The target, a GDSL-type esterase/lipase family protein from Actinomycetes, has this sequence: RYGNSFDKTIRTKTYPAIVKSLRAVHKKAPHARVAILTYPWILPKKTGCFPSMPVAKGDVPYLRNEQATLNSAVVRAAKKTHSVAVNLNGVSNGHDACKKAGVRWIEPVIGGSNPVIVHPNPLGERRMAKQAEKVLHLH

The starting binder, a nanobody, has this sequence: EVQLVESGGGQVETGGSLRLSCQASGSLKDPSYLAWFRQRPGKEREFVATIRIIGGRTTYGSSVKGRFTISRDNAKSTVYLQMNSLKPEDTAVYYCYAFRLFLNSWGQGTQVTVSS

Predicted structure:
Amino acid sequence: RYGNSFDKTIRTKTYPAIVKSLRAVHKKAPHARVAILTYPWILPKKTGCFPSMPVAKGDVPYLRNEQATLNSAVVRAAKKTHSVAVNLNGVSNGHDACKKAGVRWIEPVIGGSNPVIVHPNPLGERRMAKQAEKVLHLH
Amino acid sequence: EVQLVESGGGQVETGGSLRLSCQASGSLKDPSYLAWFRQRPGKEREFVATIRIIGGRTTYGSSVKGRFTISRDNAKSTVYLQMNSLKPEDTAVYYCYAFRLFLNSWGQGTQVTVSS
Repeated sequence: RYGNSFDKTIRTKTYPAIVKSLRAVHKKAPHARVAILTYPWILPKKTGCFPSMPVAKGDVPYLRNEQATLNSAVVRAAKKTHSVAVNLNGVSNGHDACKKAGVRWIEPVIGGSNPVIVHPNPLGERRMAKQAEKVLHLH
Repeated sequence: EVQLVESGGGQVETGGSLRLSCQASGSLKDPSYLAWFRQRPGKEREFVATIRIIGGRTTYGSSVKGRFTISRDNAKSTVYLQMNSLKPEDTAVYYCYAFRLFLNSWGQGTQVTVSS
């Protein structure tokens, strides 16, 4: 029900904005490779961690699918603009905000180690950078 | 972005009541949840109550269940926390919080002080 409104927003607003942003980067740096990263998984596939992530159990798969939709739009925008997509869906699986310190890449709303909630922590940032290096064939 | 402004805090005696409000500016079309958290003196921020925007399902922290009620006024983009039977341990800064998958916002907080 709610997913239809979110899907429309992604298609009509978010995707075009990503395309516009990538085109602007290409214009400012016409000889650079341009890459865009998807976001690490914020929530697990099924079982969340209420109240650290204040999402009811039944909504966890729904919100996970919403992130999948957004990540797909990022990948499609990269393709359309001849940019490189660094897709984190595979590598970030098992590292969502409901995992323990030392495993999670994303900090939970409460009970985390870092006040910047629902954003990558230092481990997450290192792993995202490592994946970007791999995708871009950097050494 | 959603800006959240809490109000309704103050001082009240044990057993008393207060009603907190959280006014959202900007669009609330997509938030999955609106919630209240609190931070008691010397403690970490803790969950108080949440309301799911679609369907209106509410969930409460165990220390407030039966005493606090979260509700929403769709017409005014406002979320309320009715706090009854207040105890000194309810003394805290209360924060409104809005969650949407890639956007999250805290209010600045409103102080509630419950005197003996």

The site combines target loops, carrying F50, P54, V55, V109 and I117, with helices carrying D59, L63 and Q67. The binder's Y33 (CDR1) and R52 (CDR2) make polar contacts with target D59, while CDR3 and several framework aromatics cover mostly nonpolar surface. Residues are numbered sequentially along each chain, without an antibody scheme, and every replacement is in the binder. All structures and outcomes here are computed predictions, untested by experiment.

Is P31L, in CDR1, predicted to raise affinity? No, predicted affinity is about the same. The proline only grazes target Y2, and leucine finds no lasting contact. With little surface to bury here, the larger side chain seems to offer nothing.

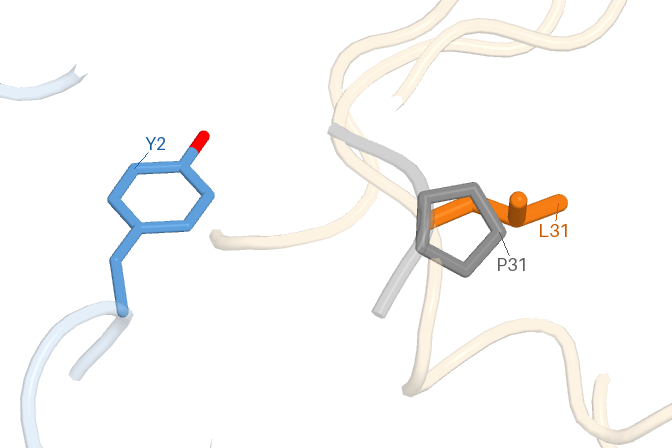
P31L is shown near target Y2, with the old side chain gray, the new one orange and the target blue. Dashes in these pictures mark polar contacts in a single prediction; the text follows the consensus of the predictions, so the two can differ.

How does a design with D30M, Y97L and F99Y fare against the best so far? It is predicted to fare worse. In CDR1, M30 has no stable partner. In CDR3, Y97 lies against target V109 and I117, whereas leucine scarcely reaches V109. Y99 trades the phenylalanine's contacts with target M53 and V55 for contact with P54, including a backbone hydrogen bond. Thinner nonpolar coverage may explain the loss, but no replacement is isolated.

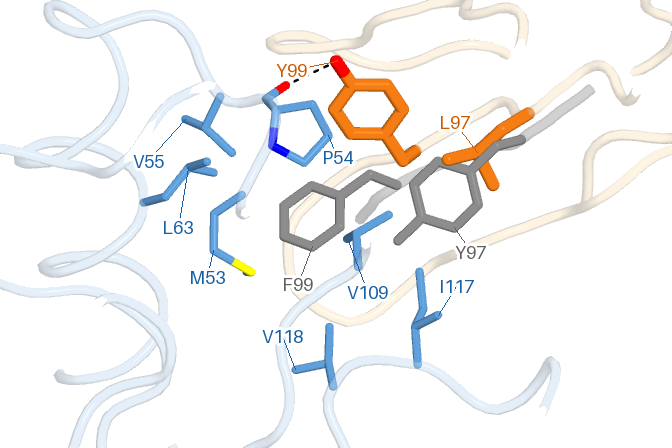
F99Y and Y97L are shown with target M53, P54, V55, V109 and I117.

Is D30E alone an upgrade for binding? No, it is a predicted sideways move. Aspartate just brushes target Y2, and the longer glutamate keeps the charge without finding a steady partner. The starting design stays.

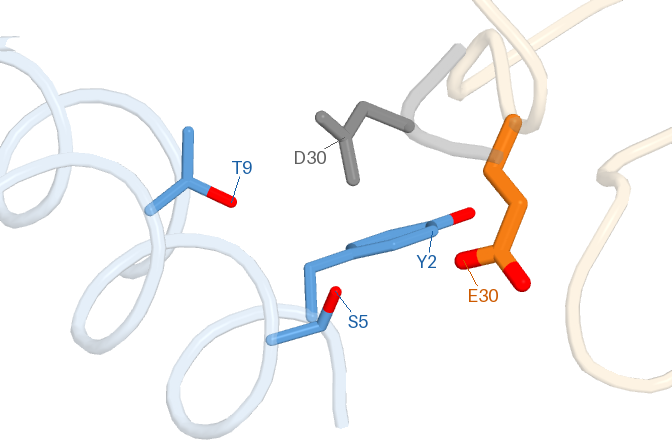
D30E is shown with target Y2, S5 and T9.

What binding outcome is expected from Y33R? Binding is likely impaired. Tyrosine rests on target V55 and hydrogen-bonds to D59 and the backbone of A56. Arginine forms a salt bridge with D59 but gives up V55 and A56. A charge pair apparently cannot make up for leaving that nonpolar loop.

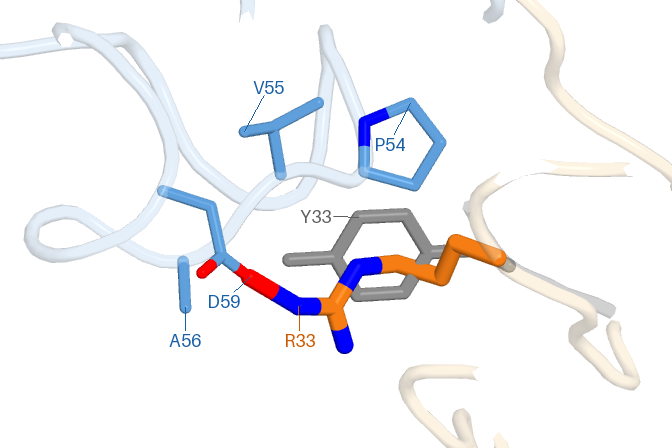
Y33R is shown with target P54, V55, A56 and D59.

Would T50I, I54D and F99Y together make binding worse or better? Worse, by prediction. In CDR2, I50 keeps the threonine's contact with target F50 and adds P54, but D54 loses the isoleucine's close fit against target Y2. Y99 leaves target M53 and V55 and only skims L63. F99Y has now appeared in two weaker designs, though never alone, so its share is uncertain.

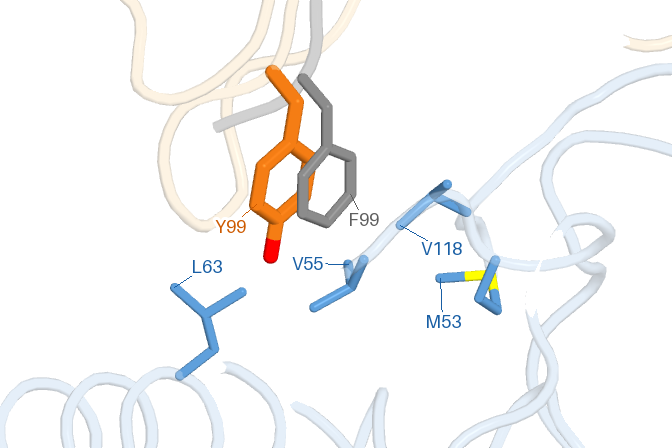
F99Y is shown with target M53, V55, L63 and V118.

Does S32L compromise binding? No, it is a predicted improvement. This CDR1 serine hardly reaches target Y2 and L63, while leucine settles against D59 and L63. The larger nonpolar side chain probably fills space beside the helix, outweighing the lost contact between binder I54 and target Y2. The L32 design becomes the best so far.

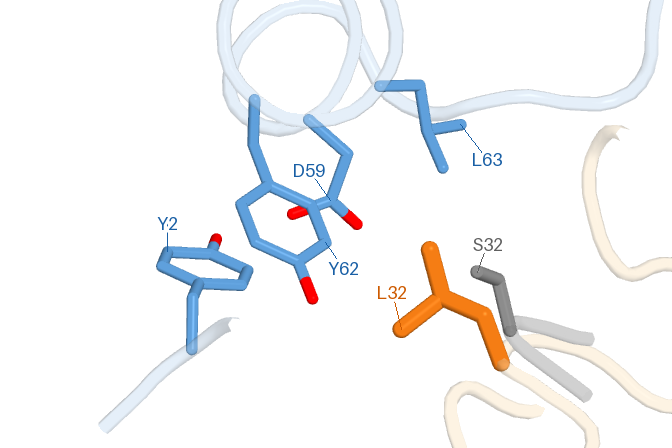
S32L is shown with target Y2, D59, Y62 and L63.

Is R52S expected to gain affinity? No, it reduces predicted affinity. Arginine lies along target Y2 and D59 and forms a salt bridge with the latter. Serine seems too short to do either job. Binder L32 also loses its contacts with target D59 and L63.

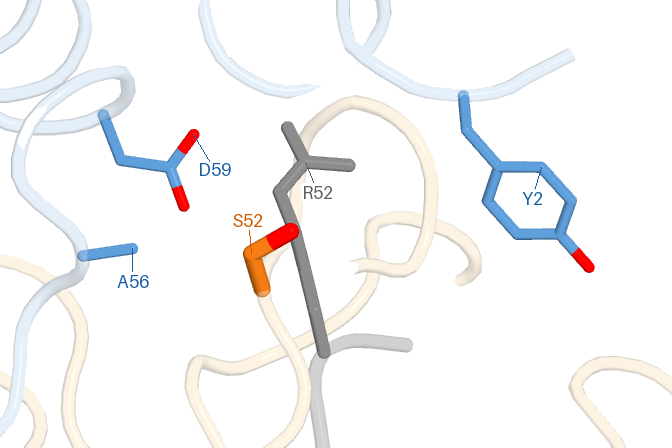
R52S is shown with target Y2, A56 and D59.

How does R52Y compare with the best design so far? It is predicted to fare far worse. Tyrosine replaces the salt bridge with hydrogen bonds to target D59 and the A56 backbone, while binder Y33 loses its own bonds to those same partners. The rigid ring may be displacing its neighbour, so its new bonds add little.

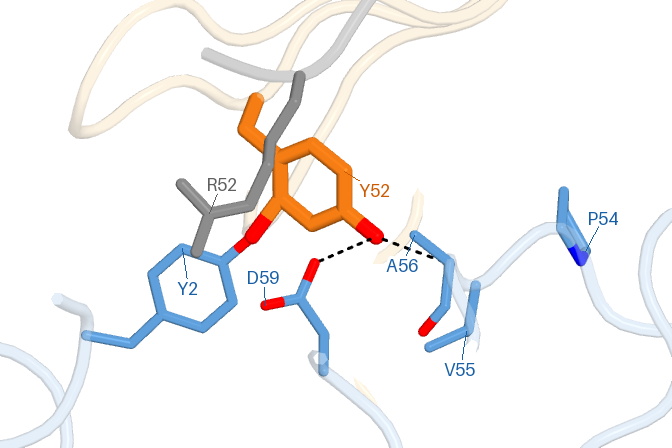
R52Y is shown with target Y2, P54, V55, A56 and D59.

Is Y33W an upgrade? No, it is a predicted downgrade. Tryptophan touches target V55, D59 and L63 but makes none of the tyrosine's hydrogen bonds. Binder L32 comes away from target D59, and binder F99 from target V55, which suggests that the larger ring crowds them.

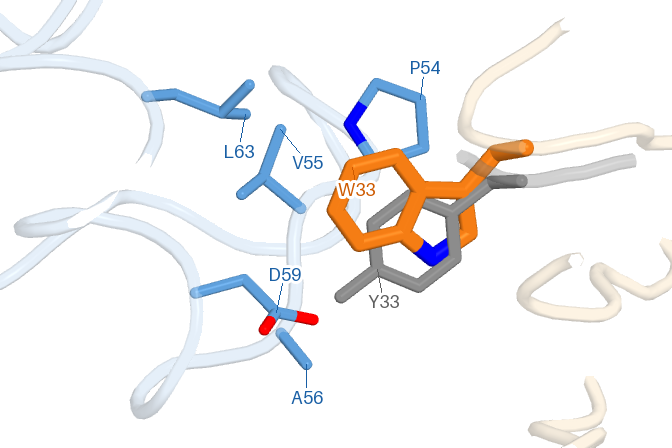
Y33W is shown with target P54, V55, A56, D59 and L63.

What should we expect from F99M? Binding is likely comparable. Methionine keeps the contact with target V55 and drops M53, so a flexible nonpolar chain seems able to stand in for this CDR3 ring. F99 is retained.

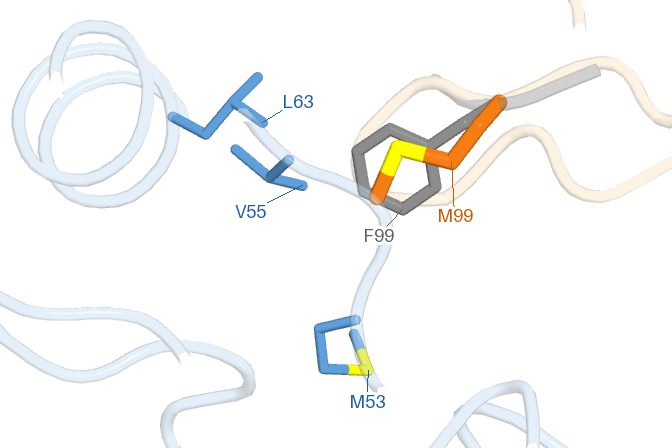
F99M is shown with target M53, V55 and L63.

Would Y33H, L101K and F102Y together help or hurt? They are predicted to hurt badly. The binder can no longer be placed reliably, so there are no new contacts to read. In the best design so far, binder L101 sits among target I42, L43, L63 and Q67, with binder F102 against target I42, Q67 and L70. Putting lysine's charge into that largely nonpolar patch is a plausible cause, but the other replacements may contribute.

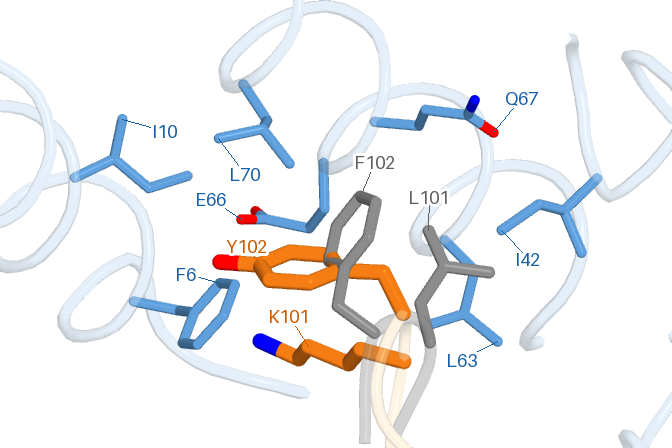
L101K and F102Y are shown with target I42, L63, Q67 and L70.

Does Y33L weaken binding? No, predicted binding improves. Leucine gives up the hydrogen bonds to target A56 and D59 and nestles against both P54 and V55. Binder L32 also gains target F6 and E66, though it leaves D59. Arginine and tryptophan both miss P54, so a good nonpolar fit to this loop may matter more than polar bonds. The design with L32 and L33 is now the best so far.

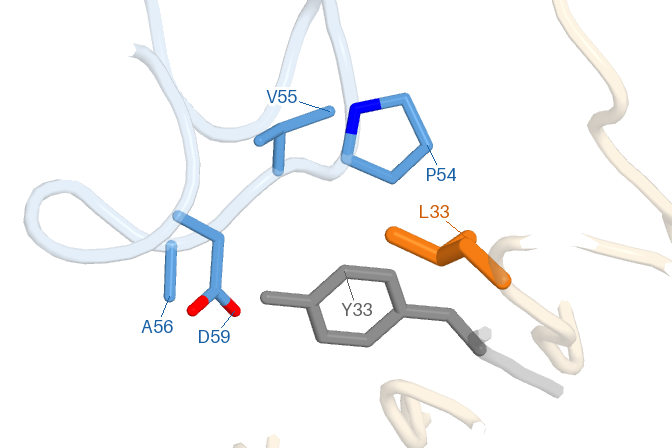
Y33L is shown with target P54, V55, A56 and D59.

Do L32Y, R52Y and Y97D together bring a gain in affinity? No, predicted affinity falls sharply. Y32 hydrogen-bonds to target D59 but loses the leucine's contacts with F6 and E66. Y52 exchanges the salt bridge for a bond to the target's A56 backbone. D97 only skirts target P54, V109 and I117, a nonpolar surface ill suited to a charge. R52Y is costly alone in an earlier design, but the blame here cannot be divided.

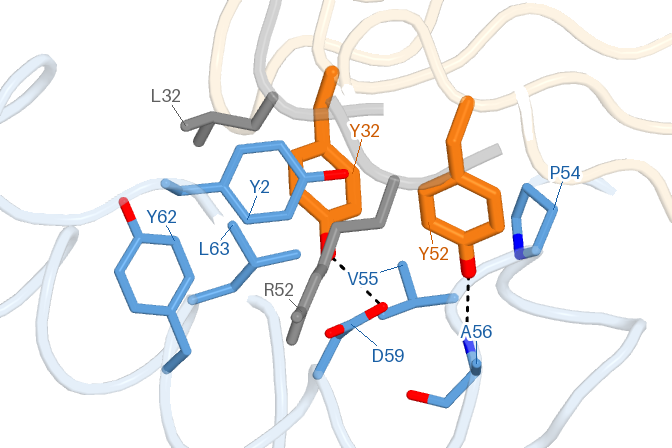
L32Y and R52Y are shown with target Y2, A56, D59, Y62 and L63.

How does L33F fare against the best design so far? It fares worse in the prediction. The ring lies against target D59 and L63, abandoning the leucine's place on P54 and V55. Binder Y97 loses target P54 too. In these surroundings, phenylalanine apparently fits the loop less well.

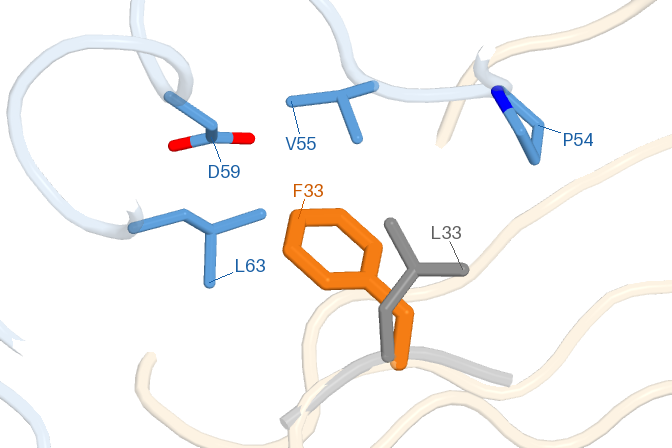
L33F is shown with target P54, V55, D59 and L63.

Is G55N, in CDR2, an upgrade? No, it is predicted to be a downgrade. Glycine has no lasting target contact, and asparagine merely brushes target Y2. The contacts do not explain the loss.

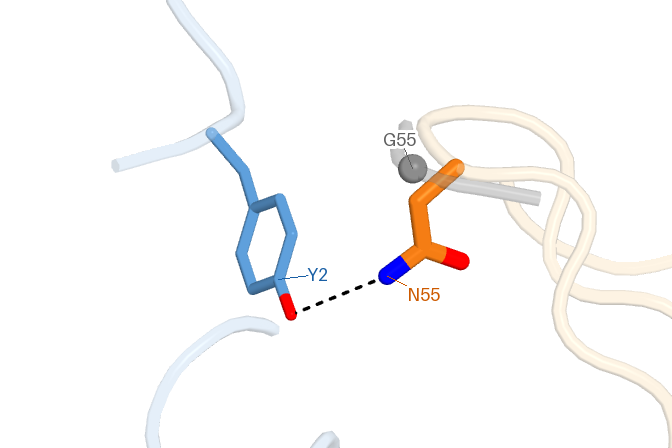
G55N is shown near target Y2.

What is the expected effect of K29E, in CDR1? Binding is likely impaired. Lysine has no steady partner, and glutamate only just reaches target T9. Binder L33 and Y97 both lose target P54, and binder F99 loses target I42. The charge reversal may act indirectly, by shifting how the binder sits.

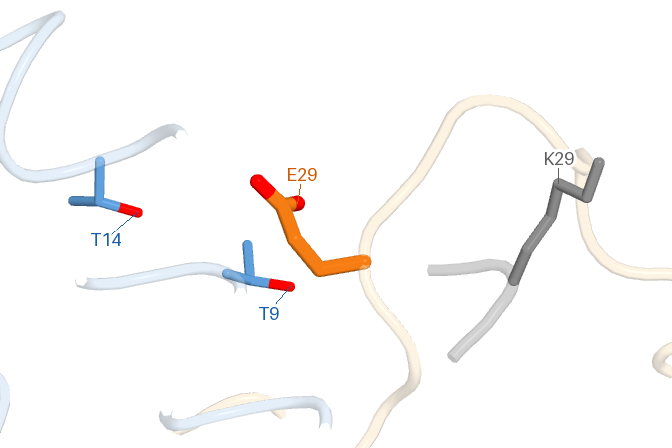
K29E is shown with target T9 and T14, with the old binder overlaid on the new pose.

Would L33F, R52M and G55N together make binding worse or better? Far better, by prediction. F33 now keeps target P54 and V55 while adding L63. M52 gives up the salt bridge but lies along target D59, Y62 and L63, and N55 hydrogen-bonds to D59. The backbone of binder F102 also gains a hydrogen bond to target H119.

L33F and G55N are each unfavorable alone, so their value depends on context. Methionine, long and flexible like arginine but unlike serine or tyrosine, may let both settle differently. R52M is not tested alone, however, so the credit belongs to the combination, which becomes the best design so far.

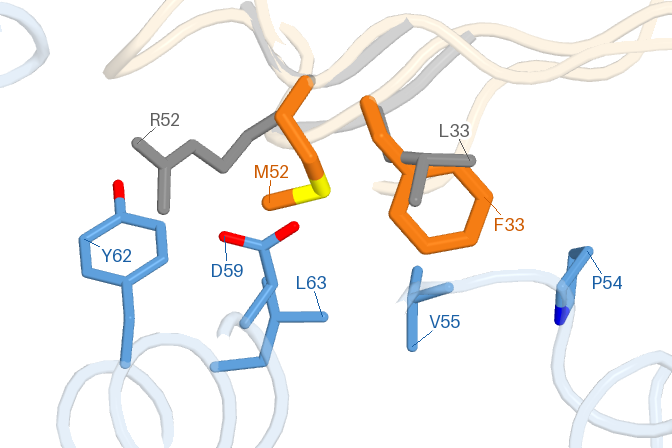
R52M and L33F are shown with target P54, V55, D59, Y62 and L63.

Does F102Y compromise binding? No, it is predicted to roughly match the best design so far. Either ring rests against target Y39, and the backbone hydrogen bond to target H119 persists. The added hydroxyl seems to contribute nothing, and F102 stays.

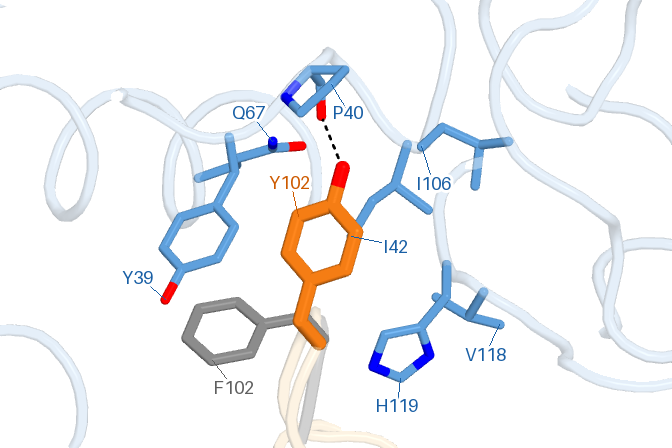
F102Y is shown with target Y39, I42, V118 and H119.

The best design overall carries S32L, Y33F, R52M and G55N, and is predicted to bind far better than the start, with a confidently modelled interface. Its sequence is: EVQLVESGGGQVETGGSLRLSCQASGSLKDPLFLAWFRQRPGKEREFVATIMIINGRTTYGSSVKGRFTISRDNAKSTVYLQMNSLKPEDTAVYYCYAFRLFLNSWGQGTQVTVSS

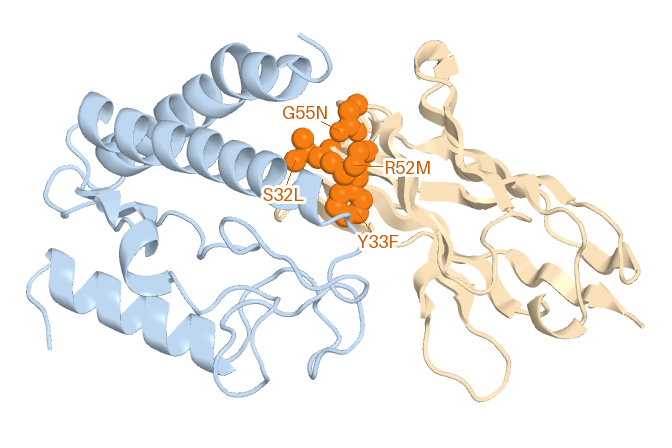
The final complex is shown with the target pale blue, the binder pale orange and the changed side chains as orange spheres.

Against this target, the predictions favor a broad nonpolar surface with a few well-placed polar contacts. Binder position 32 suits leucine, against target F6, Y62 and L63. Position 33 suits a nonpolar side chain covering target P54 and V55: leucine alongside binder R52, or phenylalanine alongside binder M52 and N55. Position 52 appears to need a long, flexible chain. Its charge is dispensable in the final design, where binder N55 hydrogen-bonds to target D59 and binder R57 forms a salt bridge with it.

The rest of the modelled interface relies on retained nonpolar residues. Binder F37, F47, Y97 and W106 cover the target loops around F50, P54, V109 and I117, while binder F99, L101 and F102 meet the patch around target Y39, I42 and L70. Conservative changes at binder 99 and 102, to methionine and tyrosine respectively, are tolerated in the designs where they appear alone.

The predictions argue against arginine or tryptophan at binder position 33, serine or tyrosine at 52, and glutamate at 29. Charges at 97 and 101 also look risky, although that evidence comes only from combined replacements.